Design review: a nanobody against a YgjP-like metallopeptidase domain-containing protein

The target is the YgjP-like metallopeptidase domain-containing protein from Actinomycetes, possibly one domain of a longer chain.

Target sequence: MRRMLDRLAAKEQRRRPSDEGLLERANELSARYLDNRARPVSVRWVENQHHRWGSCTPDHGTIRISTRLRGMPAWVVDYVIMHELVHLLVPSHGPRFWALVENYPRAERARGFLEGFSMASNGAAEDSGAPEEW

The site combines a helical surface, including Tyr33, Pro95, Arg96, Ala99, Leu100, Glu102 and Asn103, with a nearby loop that contains Leu34, Asp35 and Arg37. It offers greasy patches beside charges of both signs. The binder is a nanobody, numbered sequentially along the chain shown rather than by an antibody scheme.

Starting nanobody: QVQLVESGGGLVQAGGTLKLSCAASGSIPNIIQWAWYRQAPGKQRELVASILDDDLTYYADSVKGRFTISKDNAENTLYLRMNSLKPEDTAVYYCKAMIEEGGRTYRYWGQGTQVTVSS

The two are predicted to dock like this:
Amino acid sequence: MRRMLDRLAAKEQRRRPSDEGLLERANELSARYLDNRARPVSVRWVENQHHRWGSCTPDHGTIRISTRLRGMPAWVVDYVIMHELVHLLVPSHGPRFWALVENYPRAERARGFLEGFSMASNGAAEDSGAPEEW
Amino acid sequence: QVQLVESGGGLVQAGGTLKLSCAASGSIPNIIQWAWYRQAPGKQRELVASILDDDLTYYADSVKGRFTISKDNAENTLYLRMNSLKPEDTAVYYCKAMIEEGGRTYRYWGQGTQVTVSS
Repeated sequence: MRRMLDRLAAKEQRRRPSDEGLLERANELSARYLDNRARPVSVRWVENQHHRWGSCTPDHGTIRISTRLRGMPAWVVDYVIMHELVHLLVPSHGPRFWALVENYPRAERARGFLEGFSMASNGAAEDSGAPEEW
Repeated sequence: QVQLVESGGGLVQAGGTLKLSCAASGSIPNIIQWAWYRQAPGKQRELVASILDDDLTYYADSVKGRFTISKDNAENTLYLRMNSLKPEDTAVYYCKAMIEEGGRTYRYWGQGTQVTVSS
């Protein structure tokens, strides 16, 4: 019984490694690009974020990453994580916010990718608002 | 317009020290962020270090602990002290300033200064 439950937990973990993998990746990005100053409590995949790729609740240290990013290049996902990490340090999308996001070398390329993805989705006759300030 | 002029580059032996300066001149509004970038031959320009107007700093892993970024707001000057230089630090070093004026953000670049580290 216990060995079967352990195998099922391991299988479930492989199906959900992205949540724990996201937190570990966020900590790596913070250490590399933000001098380890952004320390999230959690980073999770969430569904039903139609208007944004990610979100952050700075008071709780929680970051949510849209499941729509699954299947996109890792450097695009990293950009979204970076964007939400910076919200732990700077609350608004002013010049200081973008200065920190630009520590990530592929930031502008990733923004262009996400803009292109959104435009292609709208070209499929779906009226979705463009992700603002991404 | 703002003009950025780098100085302090040159040839130095491995293990040596250099101090780069970048002076801003012209009509200088508030500078939000300064940065040093570098570009080795055949490579993309990479961020080395940055400093915000509130003194929040960033350093690339390759230079952390060896390089120190600082600024003098009164002189509108950015500095980079480079200790324990390695041949891998050989590059053209560029100064960048991010400036906010009239609700718009502007990015200015210097022309670069060559740093060459010999073994």

In the starting model, the binder's Ile32 and Met98 pack on the target's Pro95, and Met98 also reaches Ala99. Binder Leu52 and Leu56 cover Leu100, while Tyr58 lies on Tyr33 and Asn103. Binder Asp53 and Asp54 pair with Arg96, and Lys96 and Arg107 pair with Glu102. Structures and outcomes alike are computed; no binding has been measured.

1. The first mutant is Y58G, in CDR2. The incumbent's Tyr58 packs on the target's Tyr33 and Asn103. The edit is predicted to diminish binding by a large margin, so the incumbent stays. The model cannot place the mutant with confidence, leaving no new contacts to read. A likely reason is that glycine has no side chain to replace the lost aromatic packing.

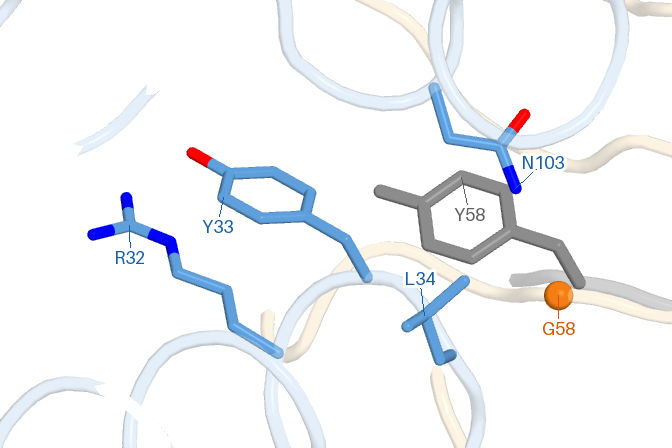
Y58G near the target's Tyr33 and Asn103, with the old side chain in gray, the new residue in orange and the target's residues in blue. The close-ups each come from a single predicted structure, whose polar contacts are dashed; the text follows the consensus of the predictions, so the two can differ.

2. Next comes R107L, in CDR3. Arg107 forms a salt bridge with the target's Glu102, and leucine removes that charge. The mutant underperforms the incumbent in silico by a wide margin and is set aside. Its pose is uncertain, so any replacement contact is unknown. Losing a positive charge opposite Glu102 probably contributes.

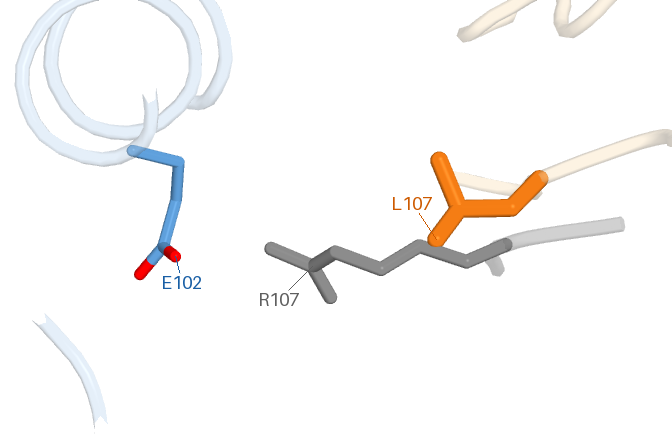
R107L beside the target's Glu102.

3. Y58R returns to the CDR2 position that touches the target's Tyr33 and Asn103, this time with a long, charged side chain. A large predicted loss follows, and the incumbent is unchanged. Again no reliable placement emerges. Arginine gives up the tyrosine ring and brings positive charge to a site that already holds Arg32 and Arg37, which may be unfavorable.

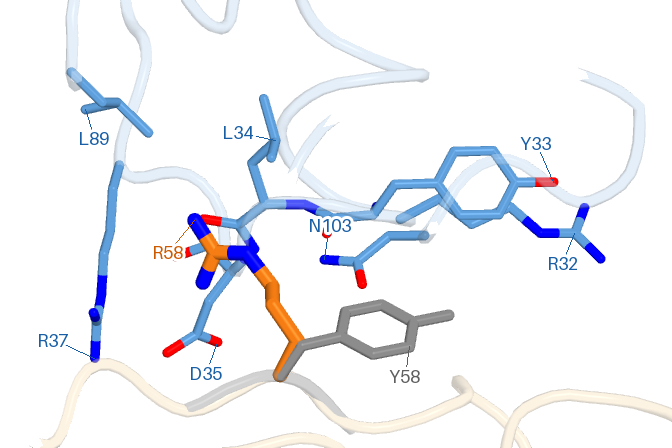
Y58R laid onto the earlier design's pose, near the target's Tyr33, Asp35, Arg37 and Asn103.

4. L52F enlarges a CDR2 side chain that packs on the target's Leu100. This mutant is predicted to bind better than the incumbent and replaces it, so Phe52 is carried forward. Phe52 packs on both Ala99 and Leu100, and its larger aromatic surface plausibly suits this greasy patch. Elsewhere, Asp54 gains a salt bridge with Arg37, while Gln33 loses its contacts with Ala99 and Leu47 its packing on Asn103.

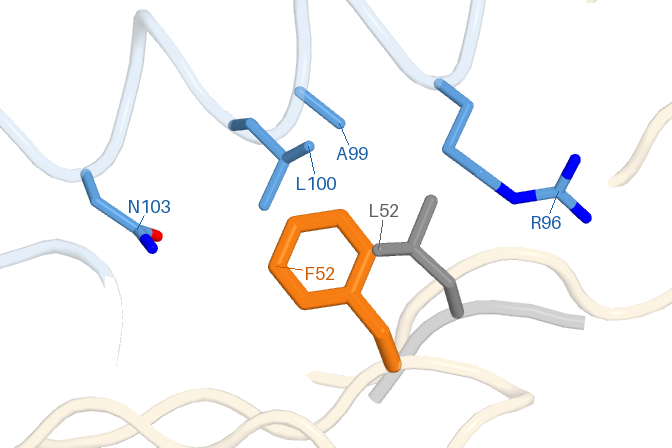
L52F over the target's Ala99 and Leu100.

5. Three edits arrive together: I32Y/D54P/Y58L. In the incumbent, Ile32 of CDR1 packs on the target's Arg96, Asp54 of CDR2 forms a salt bridge with Arg37, and Tyr58 packs on Arg32, Tyr33 and Asn103. The combination is predicted to bind far worse, and none of it is kept. With no trustworthy pose, the loss cannot be assigned to one edit, though proline certainly removes the charge that Asp54 offers to Arg37.

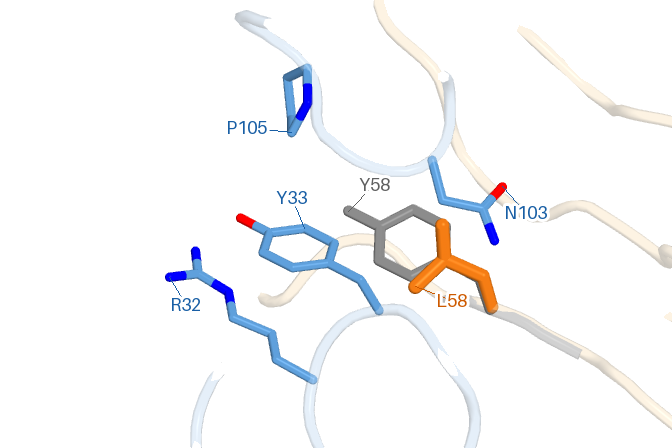
Y58L laid onto the earlier design's pose, near the target's Arg32, Tyr33 and Asn103.

6. L56F tests a bulkier group in CDR2, where Leu56 packs on the target's Leu34, Asp35, Arg37 and Leu100. In silico it falls far behind the incumbent, which remains in place. The mutant's interface is not modelled confidently. Leucine already touches four residues here, so the larger ring may simply not fit.

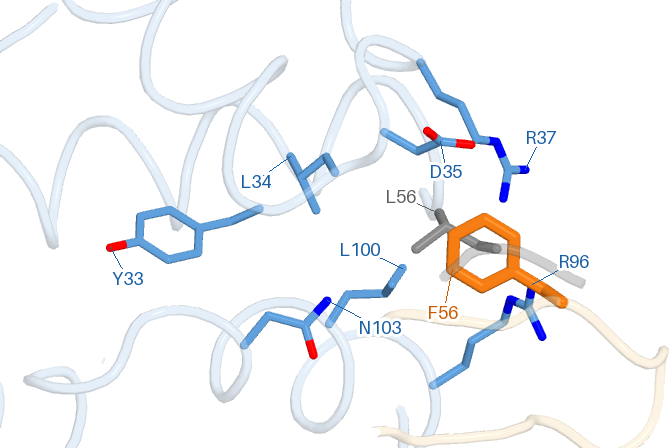
L56F near the target's Leu34, Asp35, Arg37 and Leu100.

7. Y58H revisits the residue that packs on the target's Arg32, Tyr33 and Asn103, trading tyrosine for a smaller, polar aromatic. There is a predicted gain, and His58 joins Phe52 in the new incumbent. His58 packs on Tyr33 and Asp35 and hydrogen-bonds to Asp35, a polar partnership that may help explain the result. The rest of the interface shifts too: Lys96 regains its salt bridge with Glu102, while Asp53 loses its bridge to Arg96 and Asp54 its bridge to Arg37.

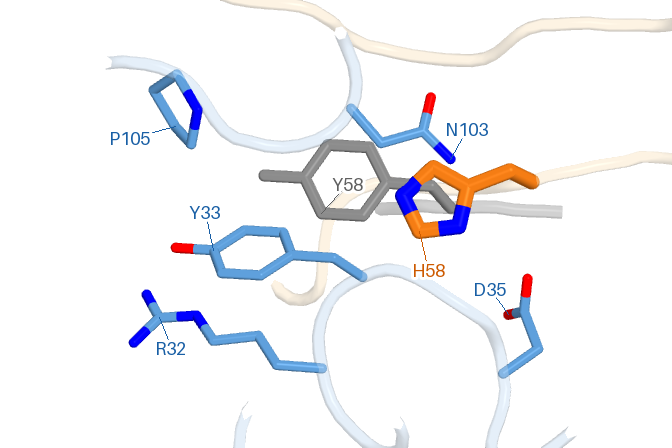
Y58H near the target's Tyr33 and Asp35.

8. M98S shortens a CDR3 side chain that packs on the target's Pro95 and Ala99. The mutant is predicted to diminish binding severely, and the incumbent keeps Met98. No dependable pose is available for Ser98. Serine is small and polar, so it probably cannot supply the hydrophobic cover that methionine gives.

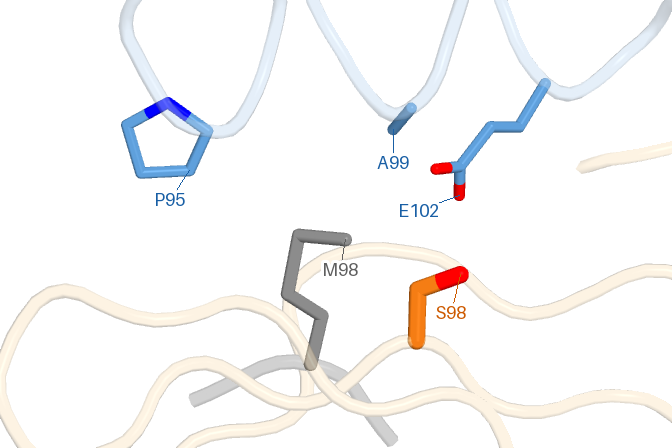
M98S near the target's Pro95 and Ala99.

9. H58V replaces the histidine that packs on the target's Tyr33 and Asp35 and hydrogen-bonds to the latter. Predicted binding drops sharply, so His58 stays. Val58 still packs on Tyr33, but its side chain cannot hydrogen-bond to Asp35, a likely part of the cost. Asp53 and Asp54 regain salt bridges with Arg96 and Arg37, yet these do not rescue the mutant; Lys96 loses its bridge to Glu102.

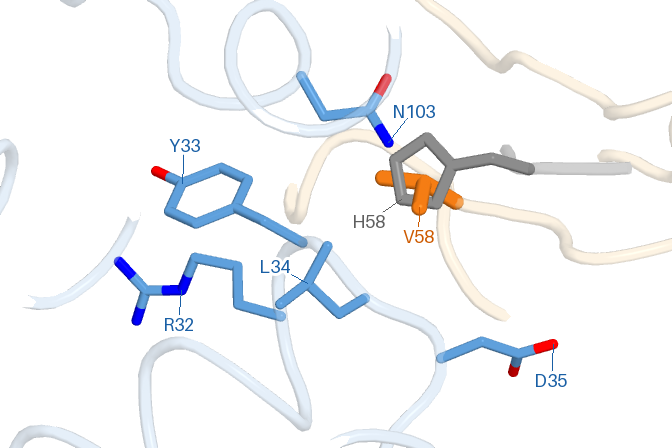
H58V near the target's Tyr33 and Asp35.

10. L56D puts a negative charge where Leu56 of the incumbent packs on the target's Arg37. The mutant is predicted to bind much worse and is not adopted. Even so, Asp56 is modelled in salt bridges with both Arg37 and Arg96. The contacts alone do not explain the loss: these apparently favorable pairings are not enough in this background.

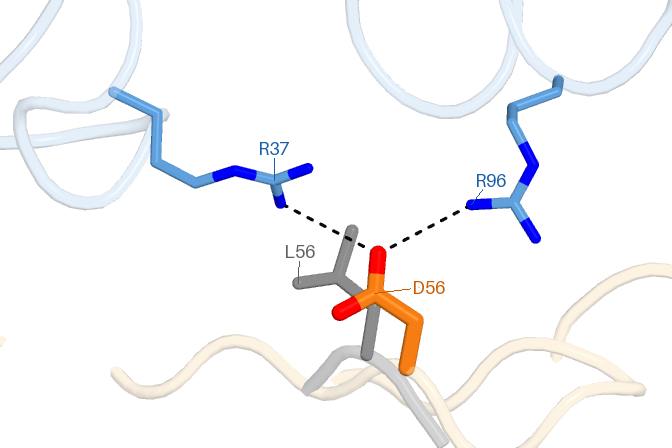
L56D near the target's Arg37 and Arg96.

11. S50L/D54G/L56T changes three CDR2 residues. Ser50 makes only slight contact with the target's Asn103, Asp54 forms a salt bridge with Arg96, and Leu56 packs on Arg37. Together the edits bring a large predicted loss, and the incumbent is retained. The model gives no clear view of the new side chains. Glycine cannot replace the charge of Asp54, but the share of each edit remains unknown.

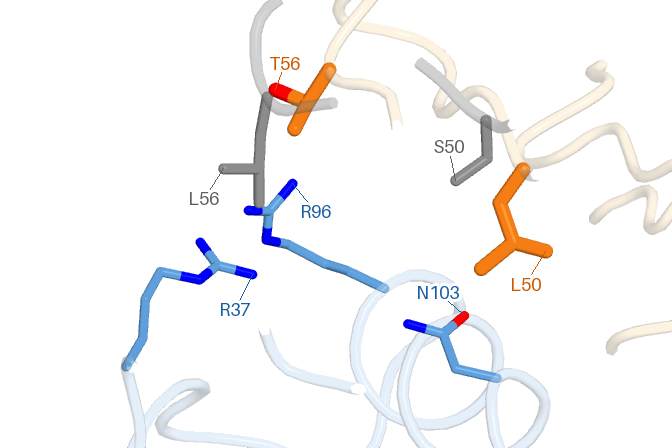
S50L and L56T near the target's Arg37, Arg96 and Asn103.

12. L56V makes a modest cut to the side chain that packs on the target's Arg37. The mutant is predicted to bind worse, a plain loss rather than a drastic one, and Leu56 remains. Val56 only grazes Arg37 and Arg96. Its shorter side chain probably covers the arginine less well.

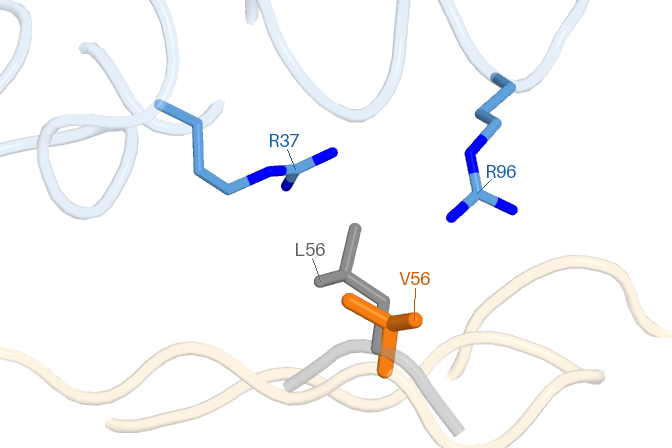
L56V near the target's Arg37 and Arg96.

13. S50G/F52Y/D53N again alters CDR2 at three places. Ser50 lightly contacts the target's Asn103, Phe52 packs on Arg96, Ala99 and Leu100, and Asp53 makes a marginal contact with Arg96. The triple mutant is far weaker than the incumbent by prediction and is dropped. Its binding pose is unresolved. The edits add a hydroxyl to the ring at 52 and neutralize Asp53, but nothing here separates their effects.

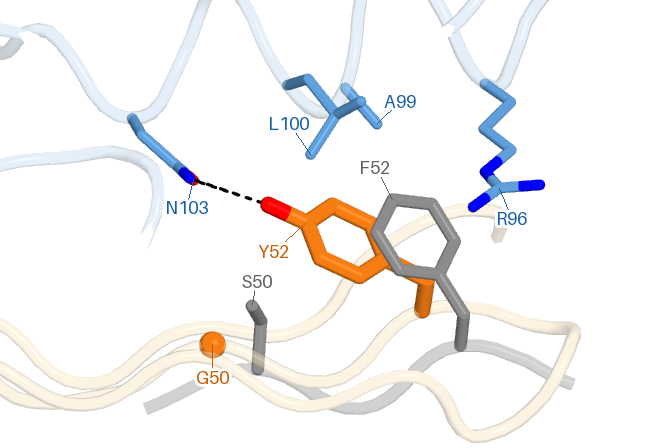
S50G and F52Y near the target's Arg96, Ala99, Leu100 and Asn103.

14. L56D/H58M/R107L combines two CDR2 edits with one in CDR3. Leu56 packs on the target's Arg37, His58 packs on Tyr33 and Asp35 and hydrogen-bonds to Asp35, and Arg107 forms a salt bridge with Glu102. The mutant outperforms the incumbent in silico, and all three edits are carried forward with Phe52. Asp56 pairs with Arg37 and Arg96, Met58 packs on Leu34, Asp35, Arg37 and Leu100, and Leu107 packs on Glu102. Gln33 and Tyr37 also gain contacts, while Lys96 loses its salt bridge. L56D and R107L each looked poor alone in earlier backgrounds, so the benefit may depend on the combination; no single edit can claim it.

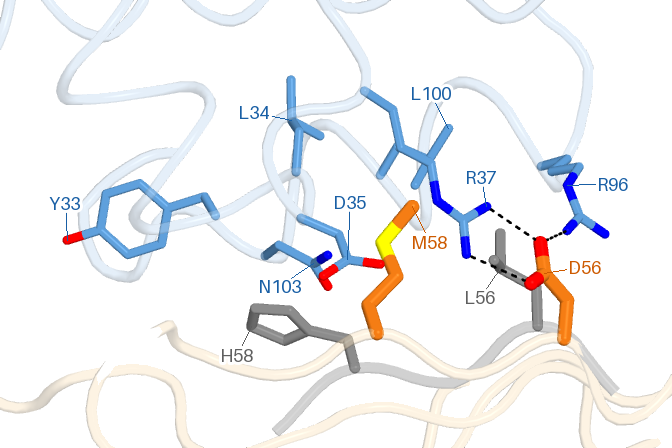
L56D and H58M near the target's Leu34, Asp35, Arg37, Arg96 and Leu100.

15. F52Q swaps the aromatic side chain that packs on the target's Arg96, Ala99 and Leu100 for a polar one. It is predicted to bind worse, by a plain margin, and Phe52 is kept. Gln52 hydrogen-bonds to Arg96, and Gln33 gains a hydrogen bond to the backbone of Ala99. These polar contacts probably do not repay the lost packing on Ala99 and Leu100.

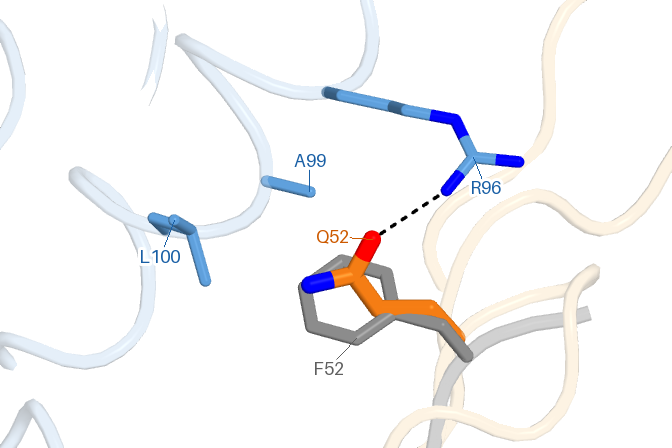
F52Q near the target's Arg96, Ala99 and Leu100.

16. I32D/F52L/L107I touches all three CDRs. Ile32 packs on the target's Pro95, Phe52 on Arg96, Ala99 and Leu100, and Leu107 on Glu102. The predicted loss is large, leaving the incumbent as it was. No pose is firm enough to interpret. Aspartate at 32 sacrifices hydrophobic character beside Pro95, a plausible contributor, but the three effects cannot be separated.

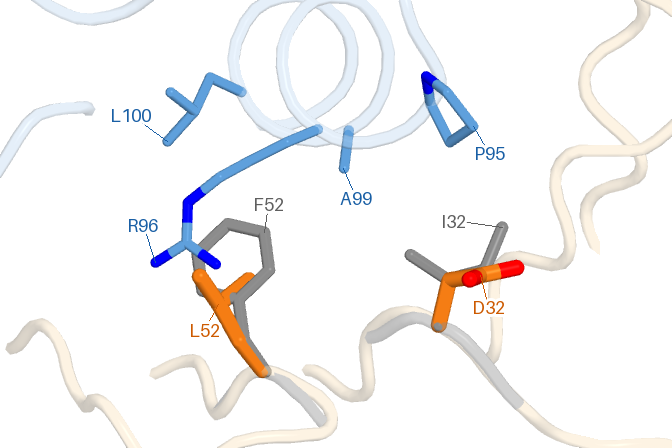
I32D and F52L laid onto the earlier design's pose, near the target's Pro95, Arg96, Ala99 and Leu100.

17. S50H enlarges a CDR2 residue that makes only slight contact with the target's Asn103. Binding is predicted to fall steeply, and Ser50 stays. His50 does hydrogen-bond to Asn103, so the direct contact does not account for the result. Elsewhere, the binder's Asp61 comes close to the target's Asp35, and repulsion between these like charges may be part of the cost.

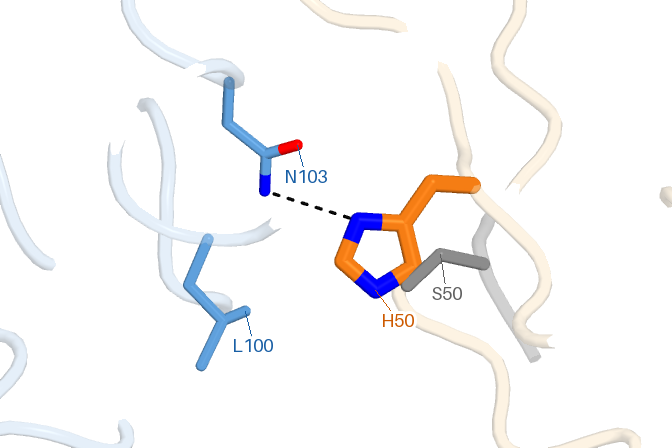
S50H near the target's Leu100 and Asn103.

The best design overall is the mutant from trial 14. Relative to the starting nanobody it carries L52F/L56D/Y58M/R107L, and its predicted improvement over that start is large.

Final nanobody: QVQLVESGGGLVQAGGTLKLSCAASGSIPNIIQWAWYRQAPGKQRELVASIFDDDDTMYADSVKGRFTISKDNAENTLYLRMNSLKPEDTAVYYCKAMIEEGGRTYLYWGQGTQVTVSS

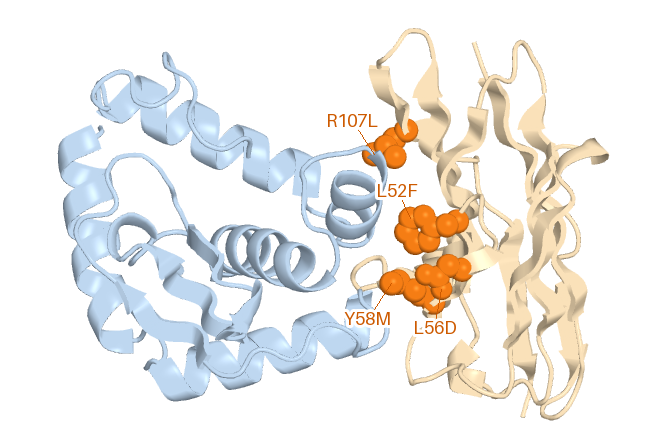
The whole final complex, with the target in pale blue, the binder in pale orange and the side chains that differ from the start as orange spheres.

For this target, the predictions favor a hydrophobic core flanked by well-placed charge. At binder position 52, a large aromatic suits Ala99 and Leu100: phenylalanine beats leucine in a direct test, and glutamine does worse. Met98 deserves protection, since serine there is costly. Ile32 is best left hydrophobic for Pro95, although its replacements were tried only in combinations.

Position 58 depends strongly on the side chain. Glycine and arginine fail in the early background, and valine fails against histidine. Histidine works through Tyr33 and Asp35; methionine works in the final combination, where it spans Leu34 to Leu100. Position 56 depends on its surroundings: phenylalanine and valine lose to leucine, and aspartate loses alone but belongs to the winning set, where it faces Arg37 and Arg96. Position 107 shows a similar dependence, with arginine preferred at the start and leucine accepted later.

Acidic side chains facing Arg37 and Arg96 look useful, so Asp54 is worth keeping, though it too was changed only alongside other residues. Ser50 is best left small but not stripped to glycine; histidine fails there alone, while leucine and glycine appear only in failed combinations. Above all, avoid trading hydrophobic cover for a lone polar contact, and retest charge edits whenever their neighbors change.